Fitting a nanobody to an acidic helical surface

A binder at this site has to cover exposed leucines on a helical surface while also accommodating the glutamates and aspartates around them, which are costly to take out of water. The target is an HPt domain-containing protein from Mariniradius, and the binder is a nanobody.

Target sequence: MSTNPPPVNFDRVEEMAEGDADFRAELISALFKSLSELKEKYLEGAEKHDLEILSQIRHKVKPALALFEIQTVESIIQEGKQILQNQGFGEAFLEHLAQFLDAIDDAVAVVEAELGNTPEA

Starting nanobody: EVQLVESGGGLVQPGGSLRLSCAASGGTLRNLVIGWFRQAPGKEREFVAAILMSVGITAYADSVKGRFTISADNSKNTAYLQMNSLKPEDTAVYYCAKIERGQATDWGQGTLVTVSS

Here is the predicted structure of the unmutated complex.
Amino acid sequence: MSTNPPPVNFDRVEEMAEGDADFRAELISALFKSLSELKEKYLEGAEKHDLEILSQIRHKVKPALALFEIQTVESIIQEGKQILQNQGFGEAFLEHLAQFLDAIDDAVAVVEAELGNTPEA
Amino acid sequence: EVQLVESGGGLVQPGGSLRLSCAASGGTLRNLVIGWFRQAPGKEREFVAAILMSVGITAYADSVKGRFTISADNSKNTAYLQMNSLKPEDTAVYYCAKIERGQATDWGQGTLVTVSS
Repeated sequence: MSTNPPPVNFDRVEEMAEGDADFRAELISALFKSLSELKEKYLEGAEKHDLEILSQIRHKVKPALALFEIQTVESIIQEGKQILQNQGFGEAFLEHLAQFLDAIDDAVAVVEAELGNTPEA
Repeated sequence: EVQLVESGGGLVQPGGSLRLSCAASGGTLRNLVIGWFRQAPGKEREFVAAILMSVGITAYADSVKGRFTISADNSKNTAYLQMNSLKPEDTAVYYCAKIERGQATDWGQGTLVTVSS
């Protein structure tokens, strides 16, 4: 078994769902939508050099990232905030974006696969 | 590691244009950040432009904004630097490199651009 933590902690999903298959499906779907919105808005803010879009999406997704223990993505967006404060929109921020894309795509992929495993109600 | 090969350098008159290519192969190409740098004789290597290949988001040095455009063709894993309105001070060896952890690595061999009457 791998000793590396997964991008998403599905034990948290199971704990919250308490065996309710319909509620479990809702949690996974909501997480997928939250991660998808994070990716979309973060890239939009980065392309437009729009600090407000970036701040709003960081704030909006923080509860979900904490609840589902998506620590890698959470850490990366906080590092991005520091890079922008210290260096602005430059080459360091582009490298940060590459790290963000790696992390968010990994998280989205496992959540999307879990949606495919969700039984029909 | 990533292998980077530059091409497209040459001699051009002031006001002219050139397009440089940086073809990437080998290594991990996922969300690759490619930067163009240049070094004029007697000067330190300086940043010109960079692109996050997968999504096309770019950054430029102030000295080239509005004149240079960096782009990507992901079907060829190639970044392009379109250089317009060239000036004698743009004369340099142009290098592409992978940008990772705040450092430029996996440098190409360089391509000479000379802007002269």

Residues are numbered sequentially along each chain, not by an antibody scheme. All structures and effects on binding are computed rather than measured, resting on a prediction model's assessment of the interface.

At the start, the binder's Val33, Leu52, Val55, Ile57 and Ala59 cover a strip of the target that includes Leu94, Leu97, Ala98 and Leu101. Binder Arg30 and Asn31 meet target Asp102 at one end, and binder Ile99 lies against target Glu91 and Glu95 toward the other. Each candidate is made from the incumbent, the best design so far, and compared with it. Substitutions are always in the binder.

What happens with Leu29 to Gly in CDR1, plus Ile51 to Val and Leu52 to Ile in CDR2? Predicted binding is stronger, and this candidate becomes the incumbent. Ile52 keeps the leucine's contacts with target Leu97, Ala98 and Leu101 and adds Leu94, although binder Asn31 and Val33 ease away from Ala98 and Leu94, respectively. Positions 29 and 51 have little or no contact, so a better fit at 52 is a plausible but unisolated cause.

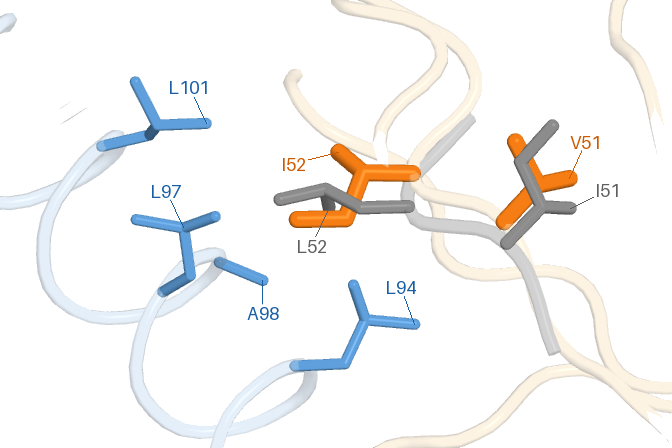
Leu52 to Ile and Ile51 to Val, with old side chains gray, new ones orange, and target Leu94, Leu97, Ala98 and Leu101 blue. The close-ups each come from a single predicted structure, whose polar contacts are dashed; the description keeps to bonds found in a majority of the models.

How do Asn31 to Asp in CDR1, with Ser54 to Asp and Ala59 to Gly in CDR2, fare? The candidate scores far below the incumbent. It cannot be placed reliably, so its contacts are unknown. Asn31 had hydrogen-bonded to target Asp102, and new carboxylates near that acid may be repelled.

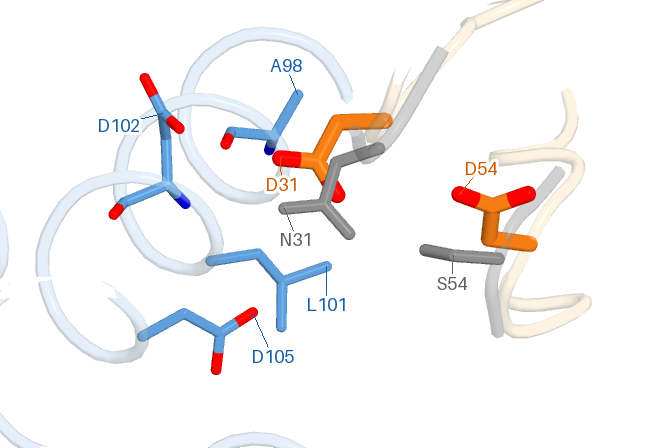
Asn31 to Asp and Ser54 to Asp, with target Leu101, Asp102 and Asp105.

What follows from Asn31 to Ile with Ile57 to Lys in CDR2? Predicted affinity decreases sharply. No dependable binding arrangement emerges. Isoleucine cannot make the Asn31 side-chain hydrogen bond, and lysine would bring charge to where Ile57 covers target Leu94 and Leu97, so either could be responsible.

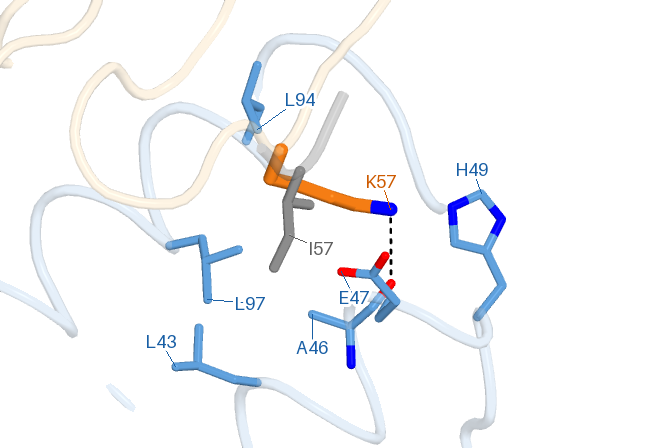
Ile57 to Lys, with target Glu47, Leu94 and Leu97.

What about Val33 to Ile in CDR1, with Ile99 to Lys and Glu100 to Asp in CDR3? This candidate is superior by the score, and all three substitutions carry forward. Where valine only grazed the target, Ile33 rests against Leu94, Glu95 and Ala98. Lys99 replaces a nonpolar contact with salt bridges to target Glu91 and Glu95, while Asp100 hardly reaches the target. Fuller packing and matched charge probably both help.

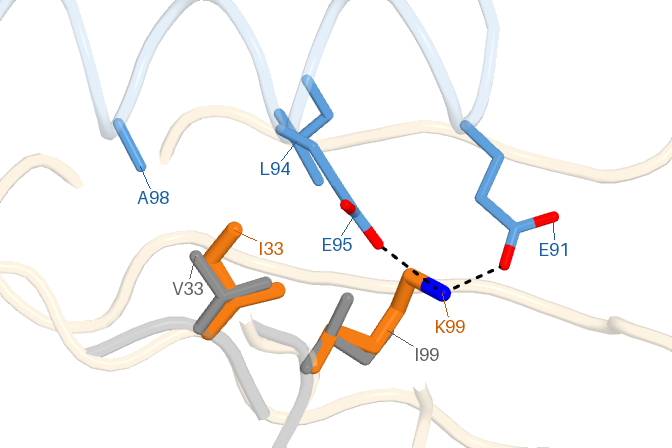
Ile99 to Lys and Val33 to Ile, with target Glu91, Leu94, Glu95 and Ala98.

Where do Ala50 to Gly in CDR2 and Asp100 to Tyr leave the design? Predicted binding is about the same, so the incumbent stays. Both positions only skim the target before and after, which may explain the tolerance, though binder Ile57 and Lys99 lose some packing.

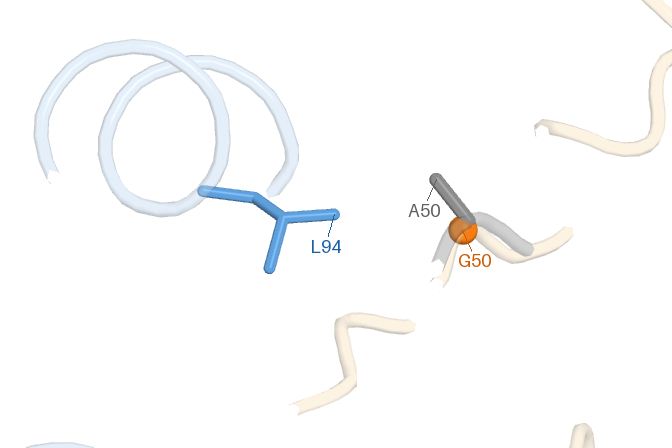
Ala50 to Gly, with target Leu94.

What comes of Ile52 to Leu, Ile57 to Tyr and, in CDR3, Gln103 to Leu? The candidate scores roughly level and is not adopted. Leu52 covers less of the strip, missing target Leu101. Tyr57 gives up target Glu47 but reaches Ala46, His49 and Phe93 and hydrogen-bonds to the Phe89 backbone. Position 103 stays clear of the target, and the other changes may cancel.

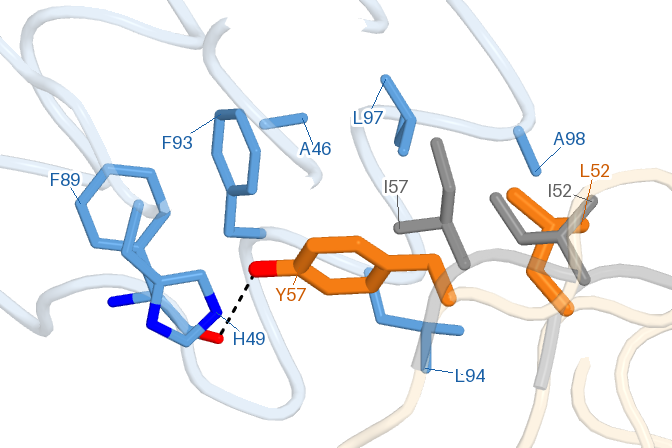
Ile57 to Tyr and Ile52 to Leu, with target His49, Phe89, Phe93, Leu94 and Leu97.

How does the design respond to Arg30 to Ser, Asn31 to Met and Ile33 to Phe, all in CDR1? Predicted binding is much weaker. The Arg30 salt bridges to target Asp102 and Asp106 disappear, as does the Asn31 hydrogen bond, and Phe33 retains only target Leu94. The loop loses most of its hold, with no single substitution clearly to blame.

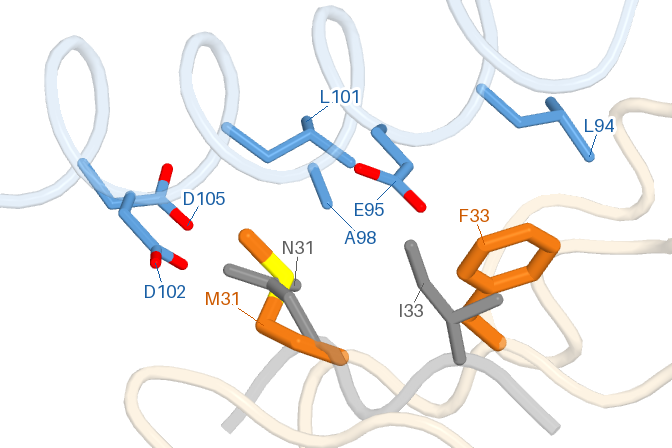
Ile33 to Phe and Asn31 to Met, with target Leu94, Ala98 and Asp102.

What is the effect of Asn31 to Arg with Val51 to Trp? The result is far inferior by the score. Arg31 forms a salt bridge with target Asp105, but loses the hydrogen bond to Asp102 and approaches the target's positive Lys39. Trp51, like valine, scarcely meets the target, though its bulk might disturb the nanobody itself.

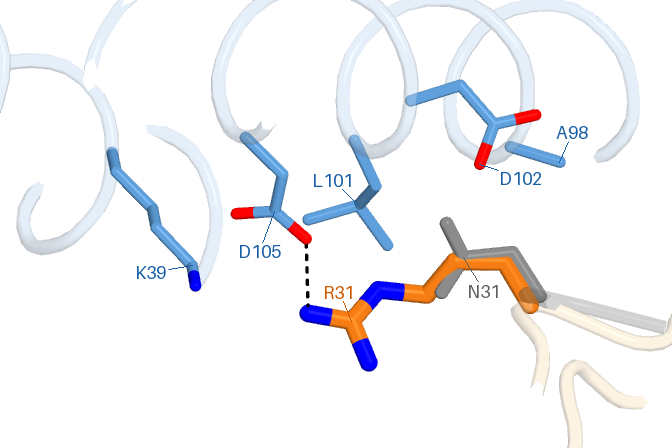
Asn31 to Arg, with target Lys39, Asp102 and Asp105.

What if Asn31 to Arg comes with Arg30 to Met and, in CDR2, Thr58 to Ile? Predicted affinity decreases greatly. Arg31 pairs with target Asp102 and Asp105, but Met30 makes no lasting contact, binder Ile33 slips off target Leu94, and Ile58 remains peripheral. The new salt bridges apparently cannot replace what is lost.

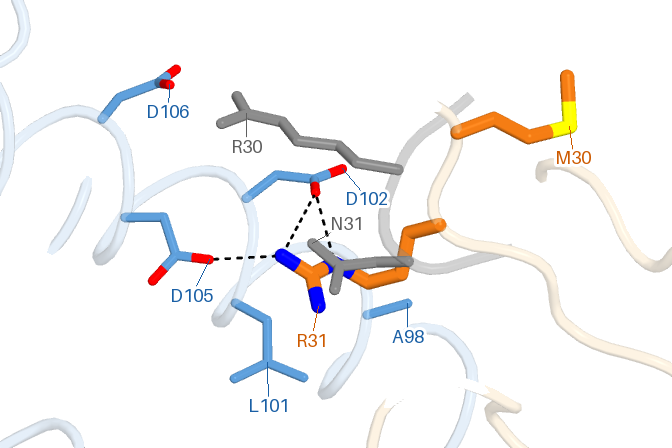
Asn31 to Arg and Arg30 to Met, with target Asp102, Asp105 and Asp106.

How do Ile52 to Arg, Thr58 to Val and Lys99 to Arg compare? They score far below the incumbent. The modelled complex is too uncertain to read. Burying a charge among the target leucines that Ile52 covered is a likely problem, but that is an inference.

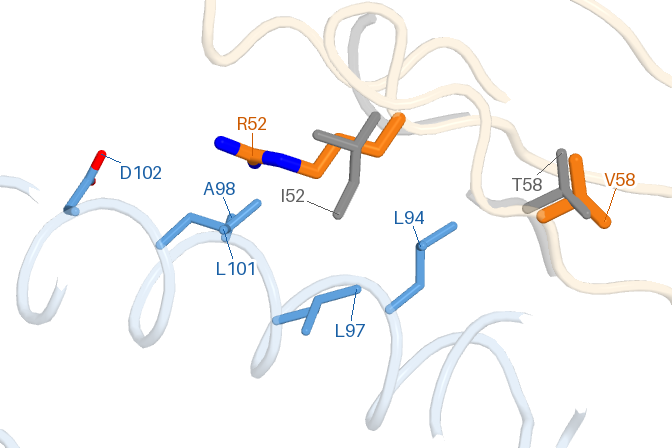
Ile52 to Arg and Thr58 to Val, with target Leu94, Leu97 and Leu101.

What results from Arg30 to Asn, Ala59 to Tyr and Gln103 to His? Predicted binding is weaker. Asn30 merely brushes target Asp102, without the arginine's salt bridges. Tyr59 trades target Leu94 for Glu91, which the binder's framework Phe47 stops contacting, perhaps through crowding. His103 stays off the interface.

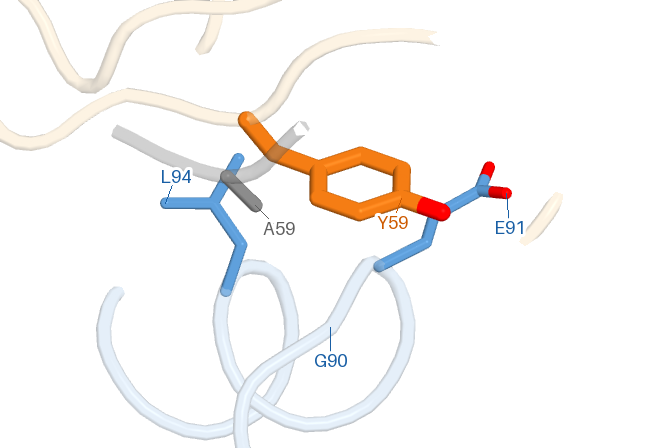
Ala59 to Tyr, with target Gly90, Glu91 and Leu94.

And Asn31 to Ile paired with Thr58 to Val? The candidate is markedly inferior by the score. Ile31 loses touch with target Leu101 and Asp102, and binder Lys99 loses its salt bridge to Glu91. New links from the Val58 backbone to target His49, and from binder Arg101 to Asp102, seem insufficient to compensate.

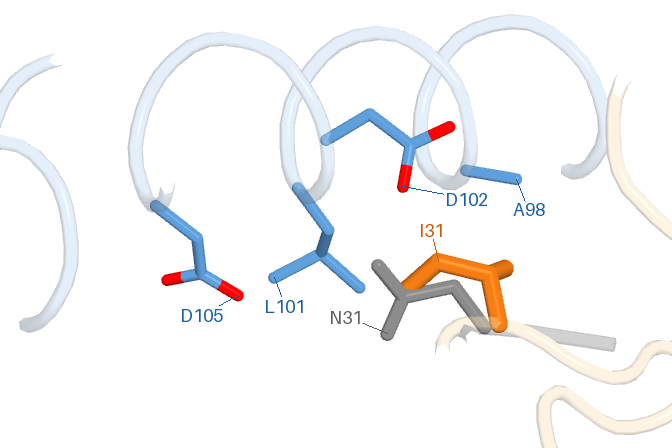
Asn31 to Ile, with target Leu101, Asp102 and Asp105.

What do Ile52 to Thr, Ser54 to Thr and Thr58 to Ser do together? Predicted affinity decreases steeply. Thr52 keeps target Leu94 but gives up Leu97, Ala98 and Leu101, while positions 54 and 58 stay marginal. Threonine branches like isoleucine but is probably too small and polar for this patch.

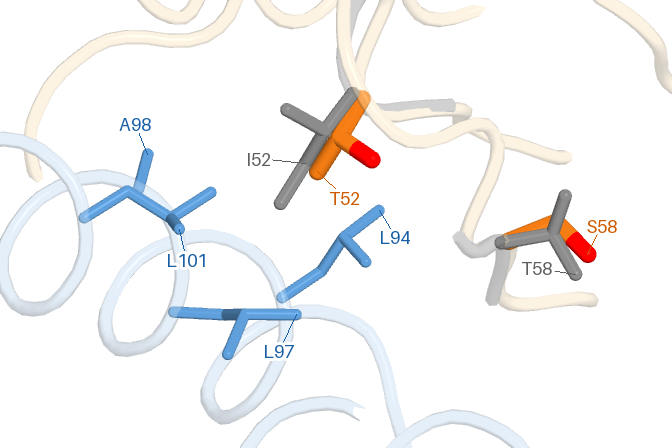
Ile52 to Thr and Thr58 to Ser, with target Leu94, Leu97, Ala98 and Leu101.

How about Asn31 to Gly with Gly102 to Pro in CDR3? Predicted affinity is essentially unchanged, and the incumbent remains. Gly31 hydrogen-bonds to target Asp102 through its backbone, and binder Arg30 gains a salt bridge to Asp105, while Pro102 loses the glycine's backbone bond to target Glu95. The backbone at 31 may be standing in for the asparagine amide.

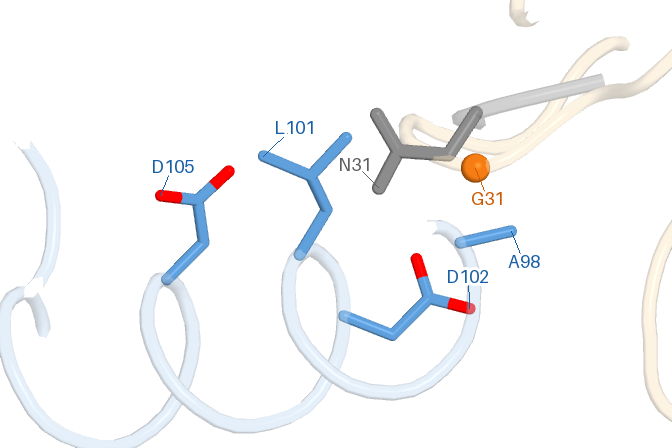
Asn31 to Gly, with target Leu101, Asp102 and Asp105.

Where does a candidate with Arg30 to Asp, Ile57 to Tyr and Gly102 to Ile land? It scores about even with the incumbent and is not kept. Position 30 loses its salt bridges and position 102 its backbone bond. However, Tyr57 adds target Ala46 and Phe93, and binder Asn31 gains a hydrogen bond to Asp105. Such gains may offset the losses, so Arg30 appears dispensable in some settings.

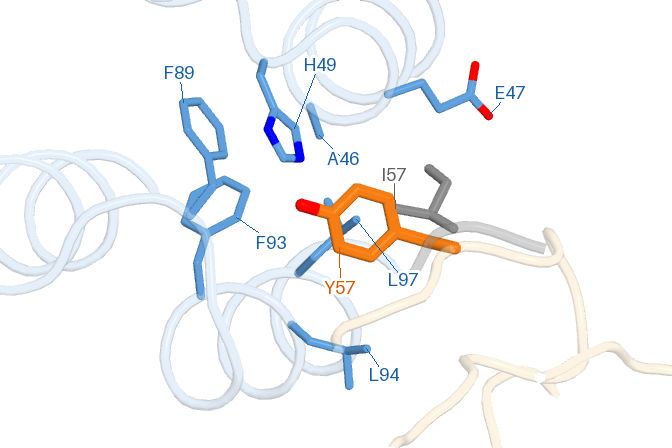
Ile57 to Tyr, with target Ala46, Glu47, Phe93, Leu94 and Leu97.

What happens with Ala50 to Asn, Thr58 to Val and Ala59 to Pro? Predicted binding is far weaker. There is no trustworthy placement to explain why. Ala59 had sat against target Gly90 and Leu94, and proline could distort the binder's backbone there.

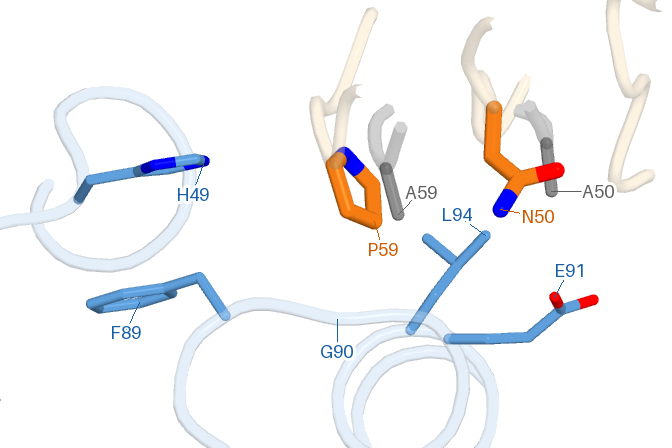
Ala59 to Pro and Ala50 to Asn, with target Gly90, Glu91 and Leu94.

How do Ile52 to Tyr and Ser54 to Pro fare? The pair scores far below the incumbent. Tyr52 misses target Leu97, Pro54 loses the serine's faint contact with Leu101, and binder Asn31 and Val55 also come off that leucine. Either the large ring or the rigid proline may shift the loop.

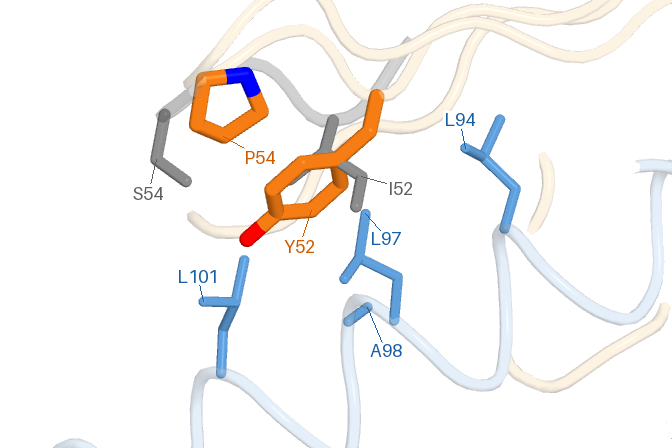
Ile52 to Tyr and Ser54 to Pro, with target Leu94, Leu97 and Leu101.

What follows from Leu32 to Tyr and Ile34 to Leu in CDR1? Predicted affinity increases, making this the new incumbent. Neither position steadily contacts the target, before or after. Elsewhere, binder Asn31 gains a hydrogen bond to target Asp105 and framework Phe37 meets Glu91. Against that, binder Lys99 loses packing with target Glu91, binder Gly102 loses its bond to Glu95, and binder Asp100 nears the target's like-charged Asp102. The loop may be repositioned, but the contacts do not clearly explain the gain.

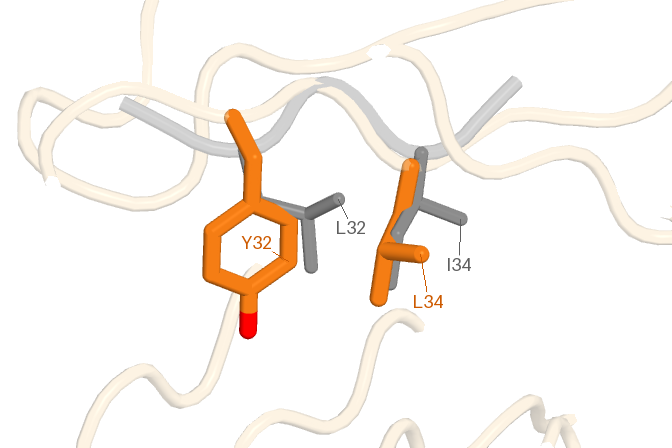
Leu32 to Tyr and Ile34 to Leu, with no target residue near enough to draw.

What comes of Asn31 to Arg, Ser54 to Gly and, in CDR3, Arg101 to Tyr? The candidate is far inferior by the score. Arg31 exchanges hydrogen bonds to target Asp102 and Asp105 for a salt bridge to Asp105, and sits near target Lys39. Tyr101 hydrogen-bonds to target Gln99 but lacks the arginine's salt bridge to Asp102. Gly54 makes no steady contact, and binder Arg30 and Ile52 lose Asp106 and Leu101, respectively, suggesting a wider disturbance.

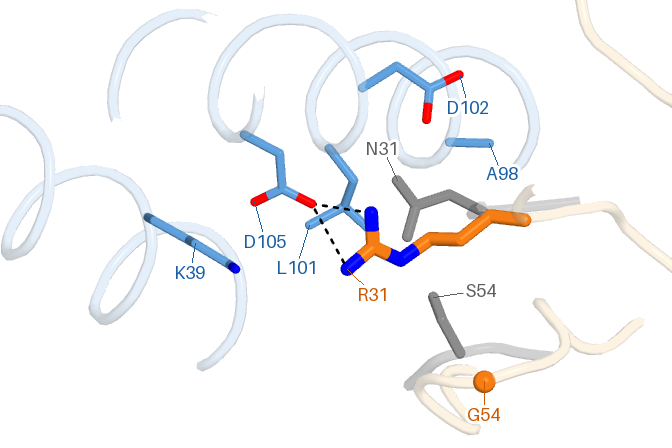
Asn31 to Arg and Ser54 to Gly, with target Lys39, Leu101, Asp102 and Asp105.

The best design overall combines Leu29 to Gly, Leu32 to Tyr, Val33 to Ile, Ile34 to Leu, Ile51 to Val, Leu52 to Ile, Ile99 to Lys and Glu100 to Asp. Its predicted binding is far stronger than the starting nanobody's, and its interface is modelled with confidence.

Final nanobody: EVQLVESGGGLVQPGGSLRLSCAASGGTGRNYILGWFRQAPGKEREFVAAVIMSVGITAYADSVKGRFTISADNSKNTAYLQMNSLKPEDTAVYYCAKKDRGQATDWGQGTLVTVSS

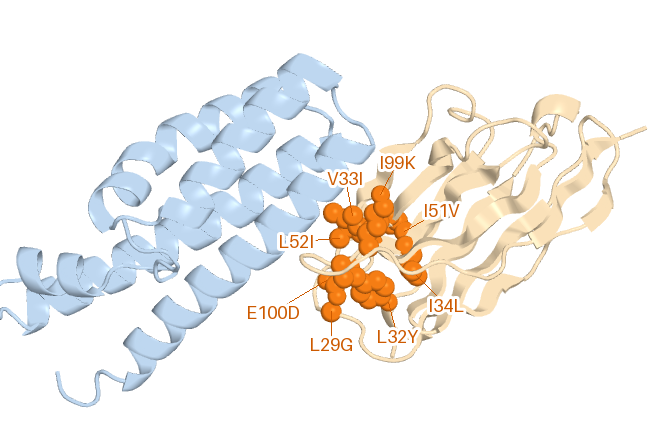
The whole final complex, with the target pale blue, the binder pale orange, and side chains that differ from the start as orange spheres.

For this target, the predictions favor medium-sized aliphatic side chains over the leucine strip: isoleucine at binder positions 33 and 52, supported by Val55, Ile57 and a small Ala59. Leucine at 52 and tyrosine at 57 appear tolerable. Around the strip they favor partners for the acids, with Lys99 facing target Glu91 and Glu95, Arg30 facing target Asp102 and Asp106, and Arg101 facing target Asp102. Binder position 31 seems to need a compact, neutral hydrogen bonder, either asparagine or glycine acting through its backbone.

The predictions disfavor candidates with aspartate or bulky residues at 31, even an arginine that makes salt bridges. They also disfavor those with charged, polar or aromatic residues at 52, lysine at 57, or replacements for Thr58 or Ala59. All of these were tried alongside other substitutions, so the advice is firmest at 31 and 52, where repeated outcomes agree with the contacts.